# Design review: a minibinder against a bacterial NADAR domain-containing protein

Target sequence: MVKVDGVRSVEALREKVHEGAEPEYLLFYGHTPSKSGRVTASCLSQWWVDPFEADGVEYPTAEHYMMAGKAALFGDHEKAELIRTTPDPKAAKVLGREVAGFDAAIWERHRFDIVVDGNLAKFRAHRDLRRFLLGTGDAVLVEASKKDLVWGTGLAREEKNATKPDYWRGLNLLGFALMEVRDQLRARI

Starting binder, 64 residues: QTLLEILFDLIDEFLDDYNSGNPDDYDSPEDNLEFYNFAIKMLRMKEDGASDDELYNEEIRFYG

Computed backbone of the complex, before any changes:
Amino acid sequence: MVKVDGVRSVEALREKVHEGAEPEYLLFYGHTPSKSGRVTASCLSQWWVDPFEADGVEYPTAEHYMMAGKAALFGDHEKAELIRTTPDPKAAKVLGREVAGFDAAIWERHRFDIVVDGNLAKFRAHRDLRRFLLGTGDAVLVEASKKDLVWGTGLAREEKNATKPDYWRGLNLLGFALMEVRDQLRARI
Amino acid sequence: QTLLEILFDLIDEFLDDYNSGNPDDYDSPEDNLEFYNFAIKMLRMKEDGASDDELYNEEIRFYG
């Protein structure tokens, strides 16, 4: 049986599927809390509101952590502070696009680890979120975003090809980052 | 098909989403407008002679 253990890119996933892997897929999109208060896949969203602390700083969402990390990476400390103090993850994302000195090649080298680090802090801080993530087993986590070609697949969950990596238009980096977080939480590192 | 035609096809797709008004759609009108403005910015940069590297840098800036 071909396994997908350790897969962290769409290219590696495609290779395993071509070799005969048939992983389970868990599609997620949106950050709306359930009516019952039960934790659902919406907790996997970067925009899920559940404050957590990292290095003595509190972040409302994983998006705030990522955008402040981008600002710090490029030395834009004024933007990093604005991002940390905005209440809204959309505003954090917009501020992240305004980071001075932005260079795509540098960001590409660091973005995956930054998102992993933020989500490690998030899922360590909240037992019910951690339980949900660990409960996804070995499923490939898929951000079914119609528009996000980096963090999502570019395919909505309703599309017939949503679980066929050969048809993904995006990198699904958030899905793979969460799979890395899941593995590290299991290893108790 | 020219690059300009491809970009207009992308703009039309974003506008169709924006005008759908489907209450079950997670994309707000503001999100659709954001993508429309991004597509227009890319088109203008290309028409103004931006290099492939400059266009890629802006694309990655937008997506994060």

The site centers on a target loop where positively charged Lys146 and Lys147 precede hydrophobic Leu149 and Val150, with Tyr29 and Arg169 nearby. The binder's first two helices and their connecting loop meet the lysines. Its third helix lies over target Arg97, Phe102 and Ala104, and its terminal Gly64 hydrogen-bonds to target Trp107 and Trp151.

Every structure and binding verdict here comes from computation rather than measurement.

## Leu3Phe and Asp25Lys

The predicted binding call for Leu3Phe with Asp25Lys is a large gain. In helix 1, Leu3 has no lasting partner, whereas the bigger Phe3 reaches target Leu149. Loop position 25 stays unengaged, and the salt bridge to target Lys146 passes from binder Asp17 to Glu13. Hydrophobic packing plausibly helps, though neither edit is tested alone. Both carry forward.

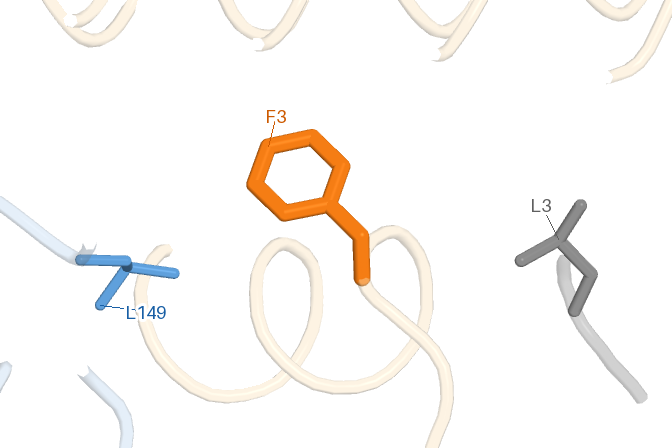
Leu3Phe beside target Leu149, with the old binder overlaid on the new pose, the old side chain gray, the new orange and the target's residues blue. In every panel, a dashed line is a polar contact in that particular model; a bond that most other predictions lack is treated as absent in the text.

## Phe35Leu

The Phe35Leu mutant is expected to be much less able to bind than the best design so far. Both side chains rest against target Lys147 from helix 2, but binder Tyr63 loses its hydrogen bond to that lysine's backbone. The flat ring may support the surrounding contacts better than branched leucine.

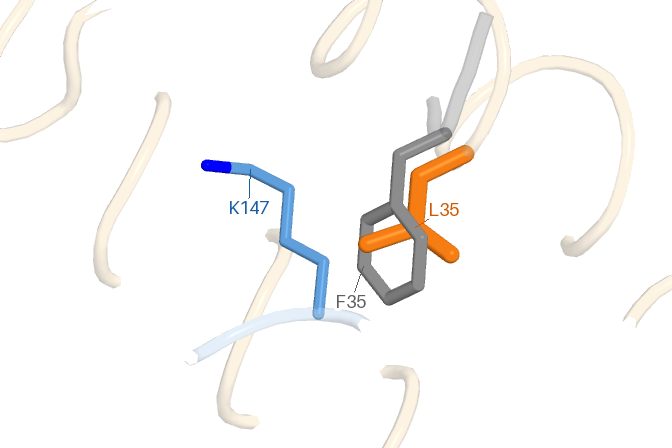
Phe35Leu beside target Lys147.

## Phe35Tyr

After Phe35Tyr, predicted affinity is lower. The ring still meets target Lys147, but helix 1 contacts rearrange: binder Asp9 pairs with target Arg169, and binder Phe3 leaves target Leu149. Aromatic character alone seems insufficient, and the added hydroxyl may fit poorly.

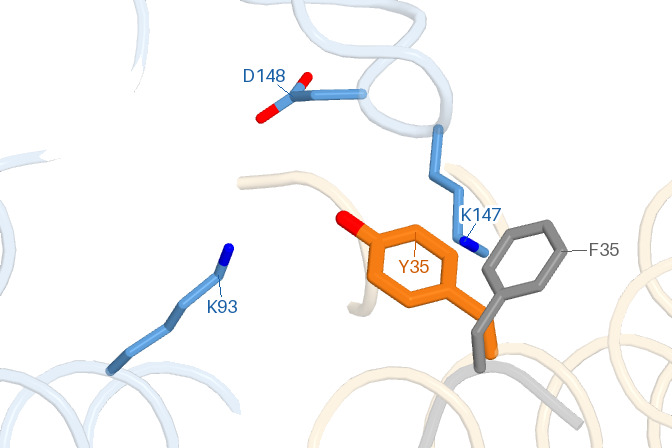
Phe35Tyr with target Lys93, Lys147 and Asp148.

## Glu13Gln

Set against the best design so far, Glu13Gln is inferior in modelled binding. In helix 1, Glu13 forms salt bridges with target Lys146 and Arg169, despite lying near target Glu159. Glutamine hydrogen-bonds to Lys146 but forms neither bridge. Since the side chains are similar in size, the missing charge is the likely cost.

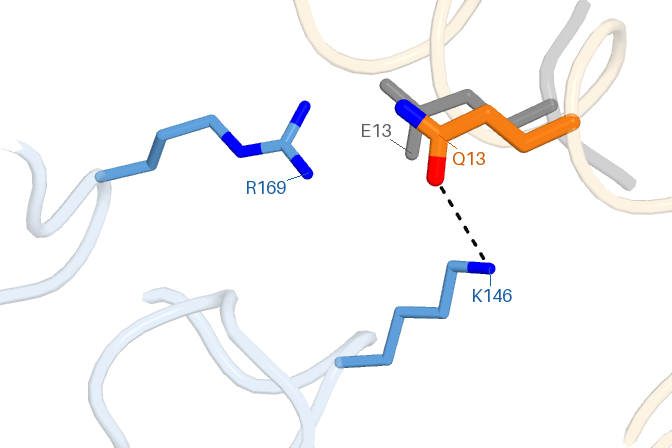
Glu13Gln with target Lys146 and Arg169.

## Glu13Arg and Asp27Ala

With Glu13Arg and Asp27Ala, predicted association is strongly disfavored. Arg13 gives up the glutamate's salt bridges and only grazes target Leu149. In the binder loop, Ala27 loses aspartate's hydrogen bond to target Tyr29 and salt bridge to target Lys147. Removing acids opposite a basic patch probably hurts, but this mutant cannot apportion the loss.

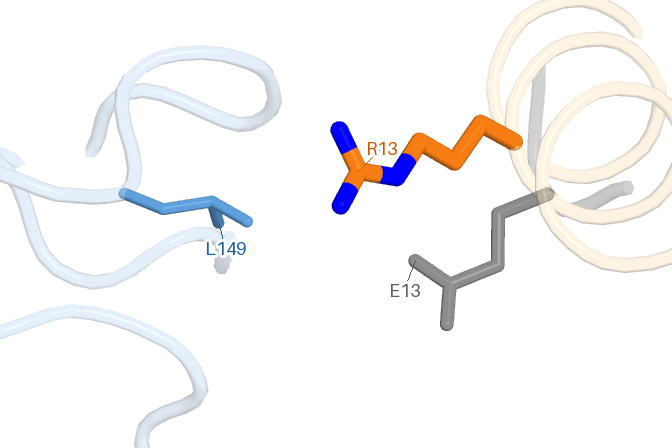
Glu13Arg near target Leu149, with the old binder overlaid on the new pose.

## Glu13Ala

Taken on its own, Glu13Ala is predicted to disfavor binding greatly. Short, uncharged alanine holds no target residue, and binder Leu10 and Tyr26 also lose their packing against target Lys146. The glutamate may help position these neighbors.

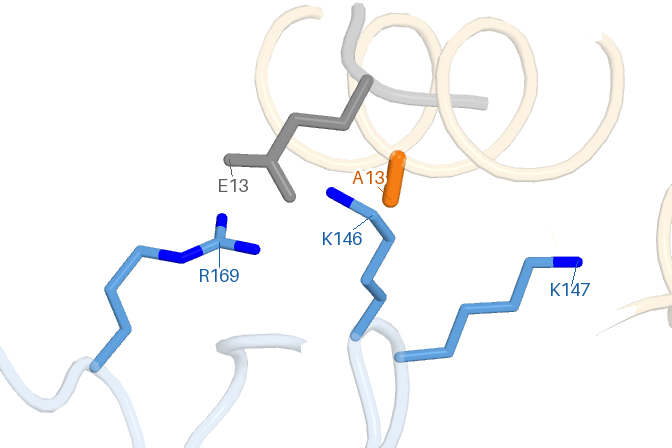
Glu13Ala with target Lys146, Lys147 and Arg169, the old binder overlaid on the new pose.

## Glu13Arg

The computed binding call for Glu13Arg alone is a loss. Arginine hydrogen-bonds to the backbone of target Lys146 and Gly154, but brings positive charge close to target Arg169, and binder Phe3 and Ile6 leave target Leu149. The loss is milder than with Asp27Ala included, suggesting that alanine at 27 adds its own cost.

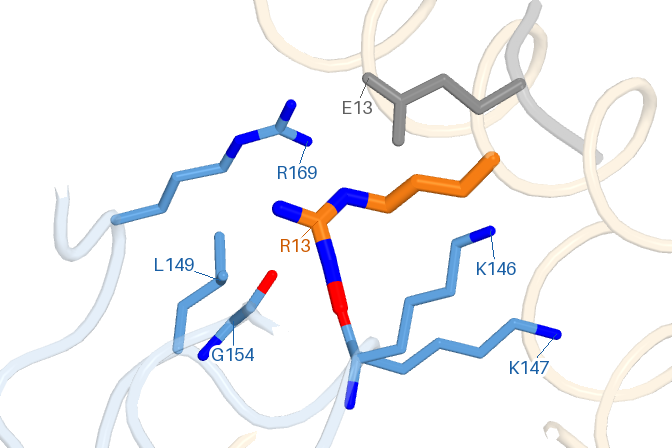
Glu13Arg with target Lys146, Lys147, Leu149, Gly154 and Arg169.

## Phe3Leu, Glu13Leu, Ile60Met and Gly64Ala

Combining Phe3Leu, Glu13Leu, Ile60Met and Gly64Ala is expected to leave the binder far less able to bind. Leu3 loses target Leu149, and Leu13 packs against the target lysines without pairing charges. Met60 adds target Val150 to helix 3's contacts, but Ala64 loses the terminal hydrogen bonds to target Trp107 and Trp151. Any of these changes could contribute.

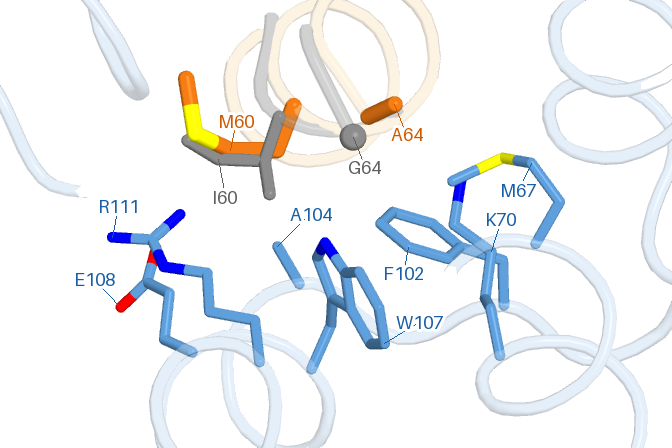
Ile60Met and Gly64Ala with target Met67, Lys70, Phe102, Ala104 and Trp107.

## Glu13Asp, Asp27Tyr, Asn32Tyr and Arg61Tyr

After Glu13Asp, Asp27Tyr, Asn32Tyr and Arg61Tyr, predicted affinity is far lower. The edits shorten the acid at 13, put bulky rings in place of polar partners of target Lys147, and replace an arginine lying against target Arg97 and Phe102. The mutant cannot be placed reliably on the target, so no new contacts are available to explain the loss.

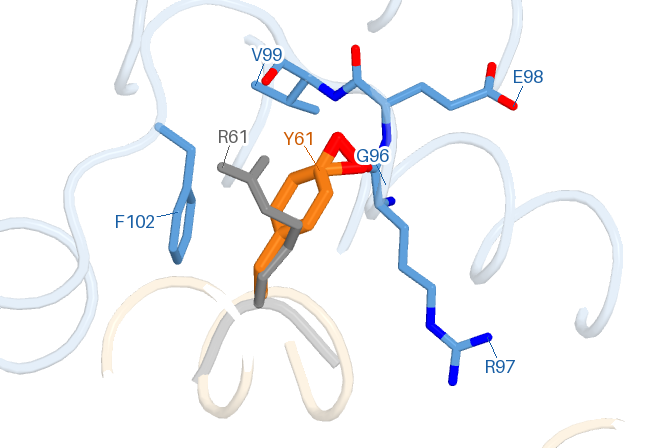
Arg61Tyr with target Gly96, Arg97, Glu98, Val99 and Phe102.

## Glu13Tyr

Compared with the best design so far, Glu13Tyr gives inferior predicted binding. Tyrosine still lies against target Lys146, but the salt bridges disappear. A larger packing surface apparently does not make up for the negative charge.

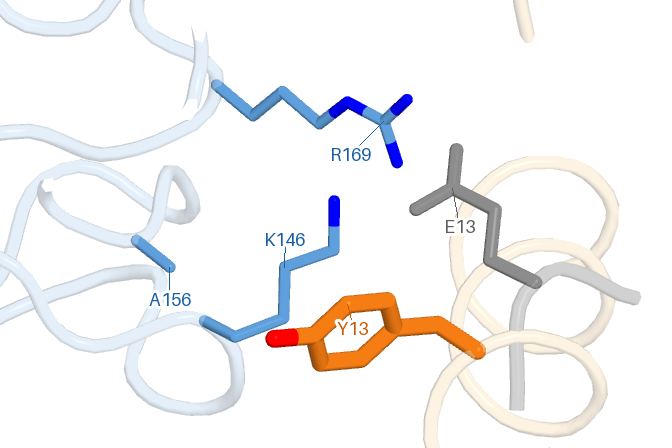
Glu13Tyr with target Lys146, Ala156 and Arg169.

## Asp27Thr, Asn32Tyr, Asn57Gln and Arg61Tyr

For the binder carrying Asp27Thr, Asn32Tyr, Asn57Gln and Arg61Tyr, modelled association is heavily disfavored. Positions 27 and 32 both release target Lys147, which pairs with binder Asp31 instead. In helix 3, Gln57 touches target Ala104 without the former hydrogen bond, while Tyr61 retains target Phe102. Disrupted polar contacts are a plausible cause, though no edit is isolated.

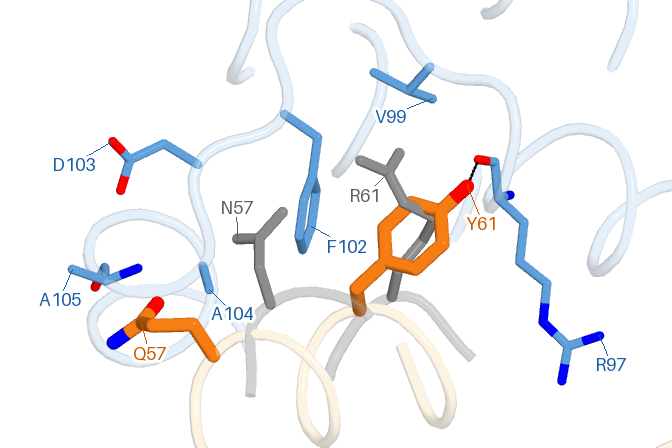
Arg61Tyr and Asn57Gln with target Arg97, Phe102, Asp103 and Ala104.

## Asp24Ser

On its own, Asp24Ser is predicted to favor binding strongly, and it carries forward. Asp24 in the loop has no stable partner and serine merely brushes target Lys147, so local contacts explain little. Elsewhere, binder Phe3 gains target Val150 and Leu171, and binder Leu7 gains target Leu149, although Glu13 loses its bridge to target Lys146. The loop edit may let helix 1 settle differently.

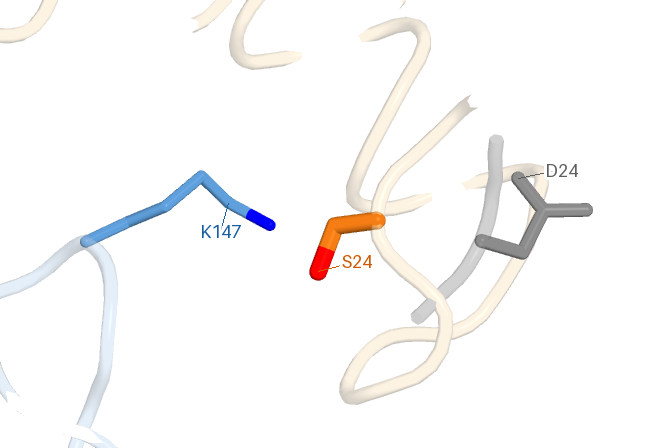
Asp24Ser near target Lys147, with the old binder overlaid on the new pose.

## Glu34Asn, Phe35Trp, Tyr56Lys and Phe62Tyr

The predicted binding call for Glu34Asn, Phe35Trp, Tyr56Lys and Phe62Tyr is a large loss. In helix 2, Asn34 drops the salt bridges to target Lys90 and Arg97. In helix 3, Lys56 trades tyrosine's packing and hydrogen bond for a salt bridge to target Glu108. Trp35 and Tyr62 keep the same partners. Lost charge at 34 or extra bulk at 35 could matter, but their effects are not separated.

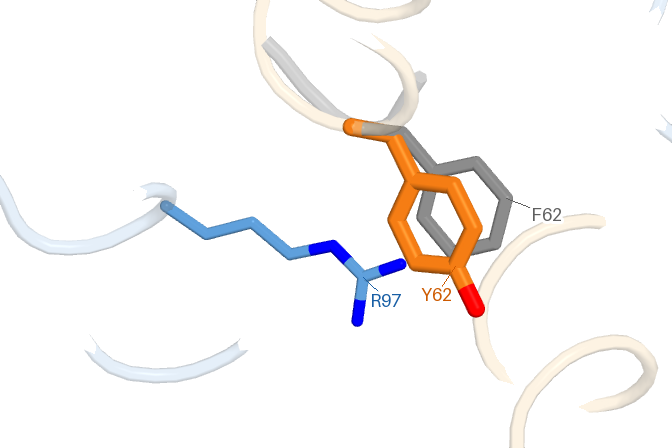
Phe62Tyr beside target Arg97.

## Tyr26Gln, Asp27Gly, Asn57Gln and Glu59Ala

Together, Tyr26Gln, Asp27Gly, Asn57Gln and Glu59Ala are expected to leave the binder better able to bind, and all carry forward. In the loop, Tyr26 lies against target Ala156 and Glu158, whereas Gln26 meets target Tyr29 and hydrogen-bonds to the backbone of target Ala144 and Lys146. Its own backbone bonds to target Lys147. Gly27 sacrifices the Lys147 salt bridge but holds Tyr29 through its backbone.

In helix 3, Gln57 exchanges contact with target Phe102 for packing and a hydrogen bond at target Asp103, and Ala59 gives up only a marginal contact. The new hydrogen bonds may explain the gain, without singling out one edit.

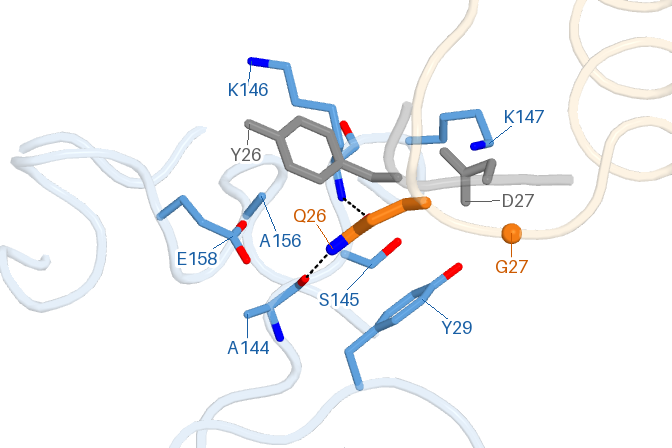
Tyr26Gln and Asp27Gly with target Tyr29, Ala144 through Lys147, Ala156 and Glu158.

## Gln26Ile and Phe35Asp

After Gln26Ile and Phe35Asp, computed affinity is lower. Isoleucine lacks glutamine's hydrogen-bonding amide and disengages from the target. Asp35 gains a salt bridge to target Lys147, which apparently cannot offset losing the amide, the phenyl ring or both.

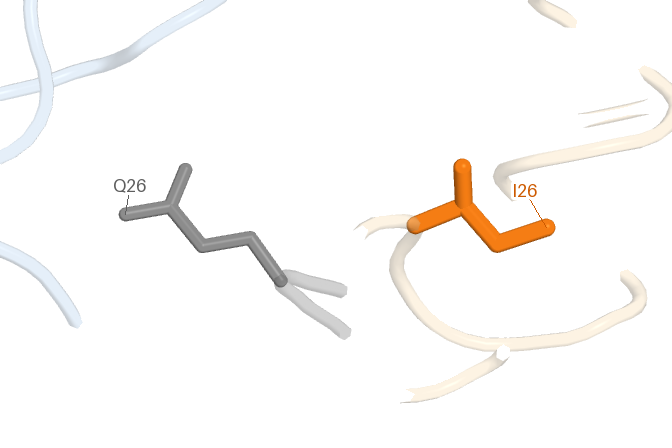
Gln26Ile with the old binder overlaid on the new pose and no target residue near enough to draw.

## Phe35Ile, Gln57Asp, Ile60Thr and Gly64Leu

Against the best design so far, the mutant with Phe35Ile, Gln57Asp, Ile60Thr and Gly64Leu is far inferior in predicted binding. Asp57 loses the hydrogen bonds to target Asp103 and Ala104, perhaps through repulsion between the acids. Leu64 adds packing but forfeits the bond to target Trp151. Ile35 and Thr60 keep their partners while offering less hydrophobic surface. The cost may be shared.

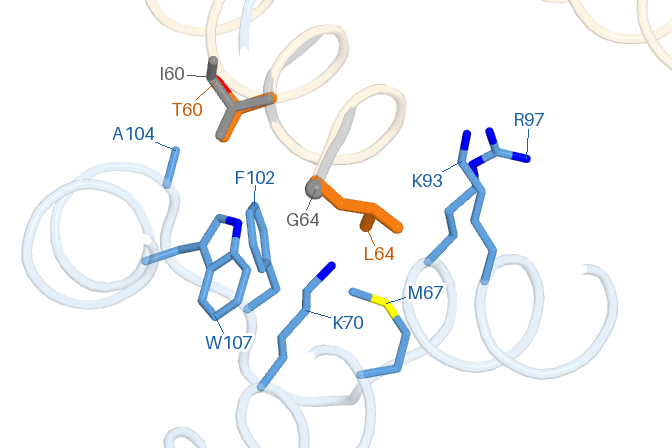
Gly64Leu and Ile60Thr with target Met67, Lys70, Lys93, Arg97, Phe102, Ala104 and Trp107.

## Gly27Asp

With Gly27Asp, predicted association is on par with the best design so far, so glycine stays. Aspartate restores the salt bridge to target Lys147, while binder Gln26 loses its backbone bond to that lysine. These changes may cancel, and the result suggests that Asp27Gly is not needed for the earlier gain.

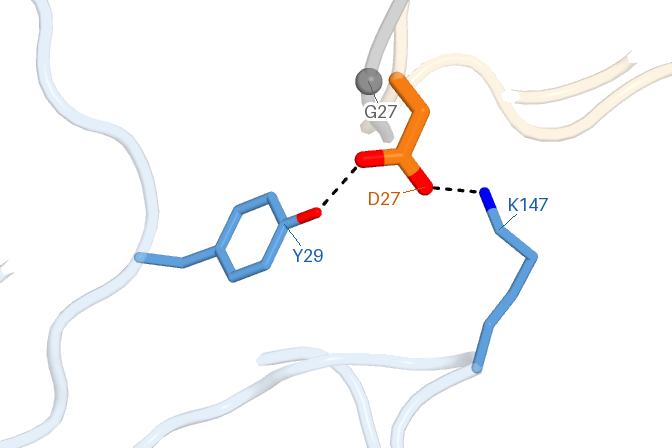
Gly27Asp with target Tyr29 and Lys147.

## Tyr56Arg

Taken alone, Tyr56Arg appears binding-neutral in the prediction, and tyrosine stays. Arginine abandons the contacts with target Ala104 and Glu108, while binder Gln57 moves onto target Phe102 and binder Ile60 onto Glu108. This adjustment of helix 3 may compensate.

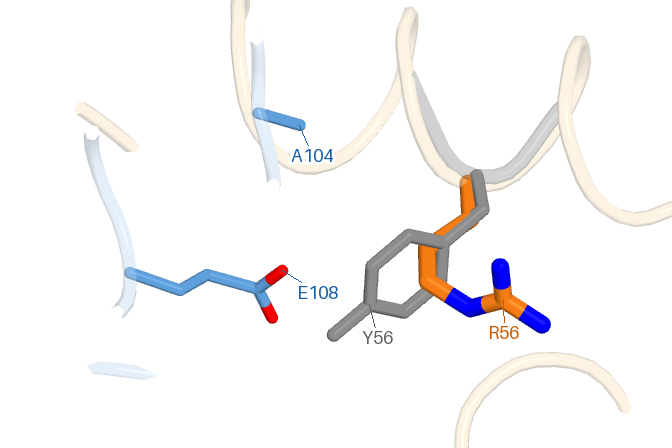
Tyr56Arg with target Ala104 and Glu108.

## The resulting design and what the target wants

Best overall design: QTFLEILFDLIDEFLDDYNSGNPSKQGSPEDNLEFYNFAIKMLRMKEDGASDDELYQEAIRFYG

It carries Leu3Phe, Asp24Ser, Asp25Lys, Tyr26Gln, Asp27Gly, Asn57Gln and Glu59Ala. Its predicted binding is far better than the starting binder's, and its interface is modelled with confidence.

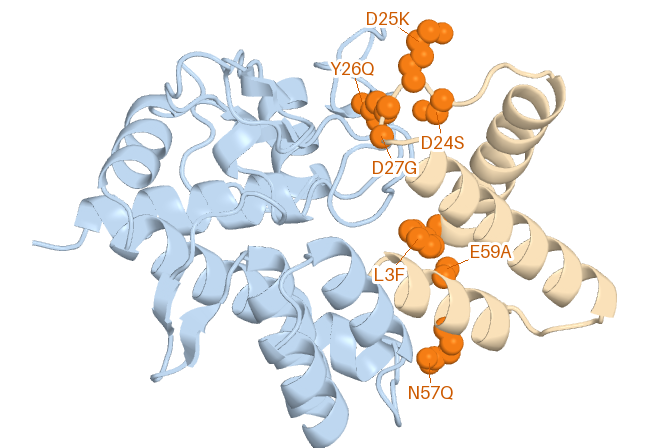
The final complex, with the target pale blue, the binder pale orange and side chains that differ from the start as orange spheres.

The predictions favor a binder that surrounds the target's lysine-bearing loop. Single edits give the clearest support to glutamate at binder position 13, facing target Arg169, phenylalanine at 35, against target Lys147, and serine over aspartate at 24.

Combined edits and modelled contacts more tentatively favor hydrophobic binder residues at 3, 6, 7 and 10 over target Leu149, hydrogen-bonding amides at 26, 32 and 57, and an acid at 34 facing target Arg97. They also favor keeping binder Ile60 through Tyr63 packed against the target, with Gly64 bonding to its tryptophans. Positions 27 and 56 allow some freedom, accepting glycine or aspartate and tyrosine or arginine, respectively.

The predictions argue against neutral or positive residues at 13, even conservative replacements of Phe35, and combinations that strip polar partners from target Lys147 or enlarge the binder's last residue.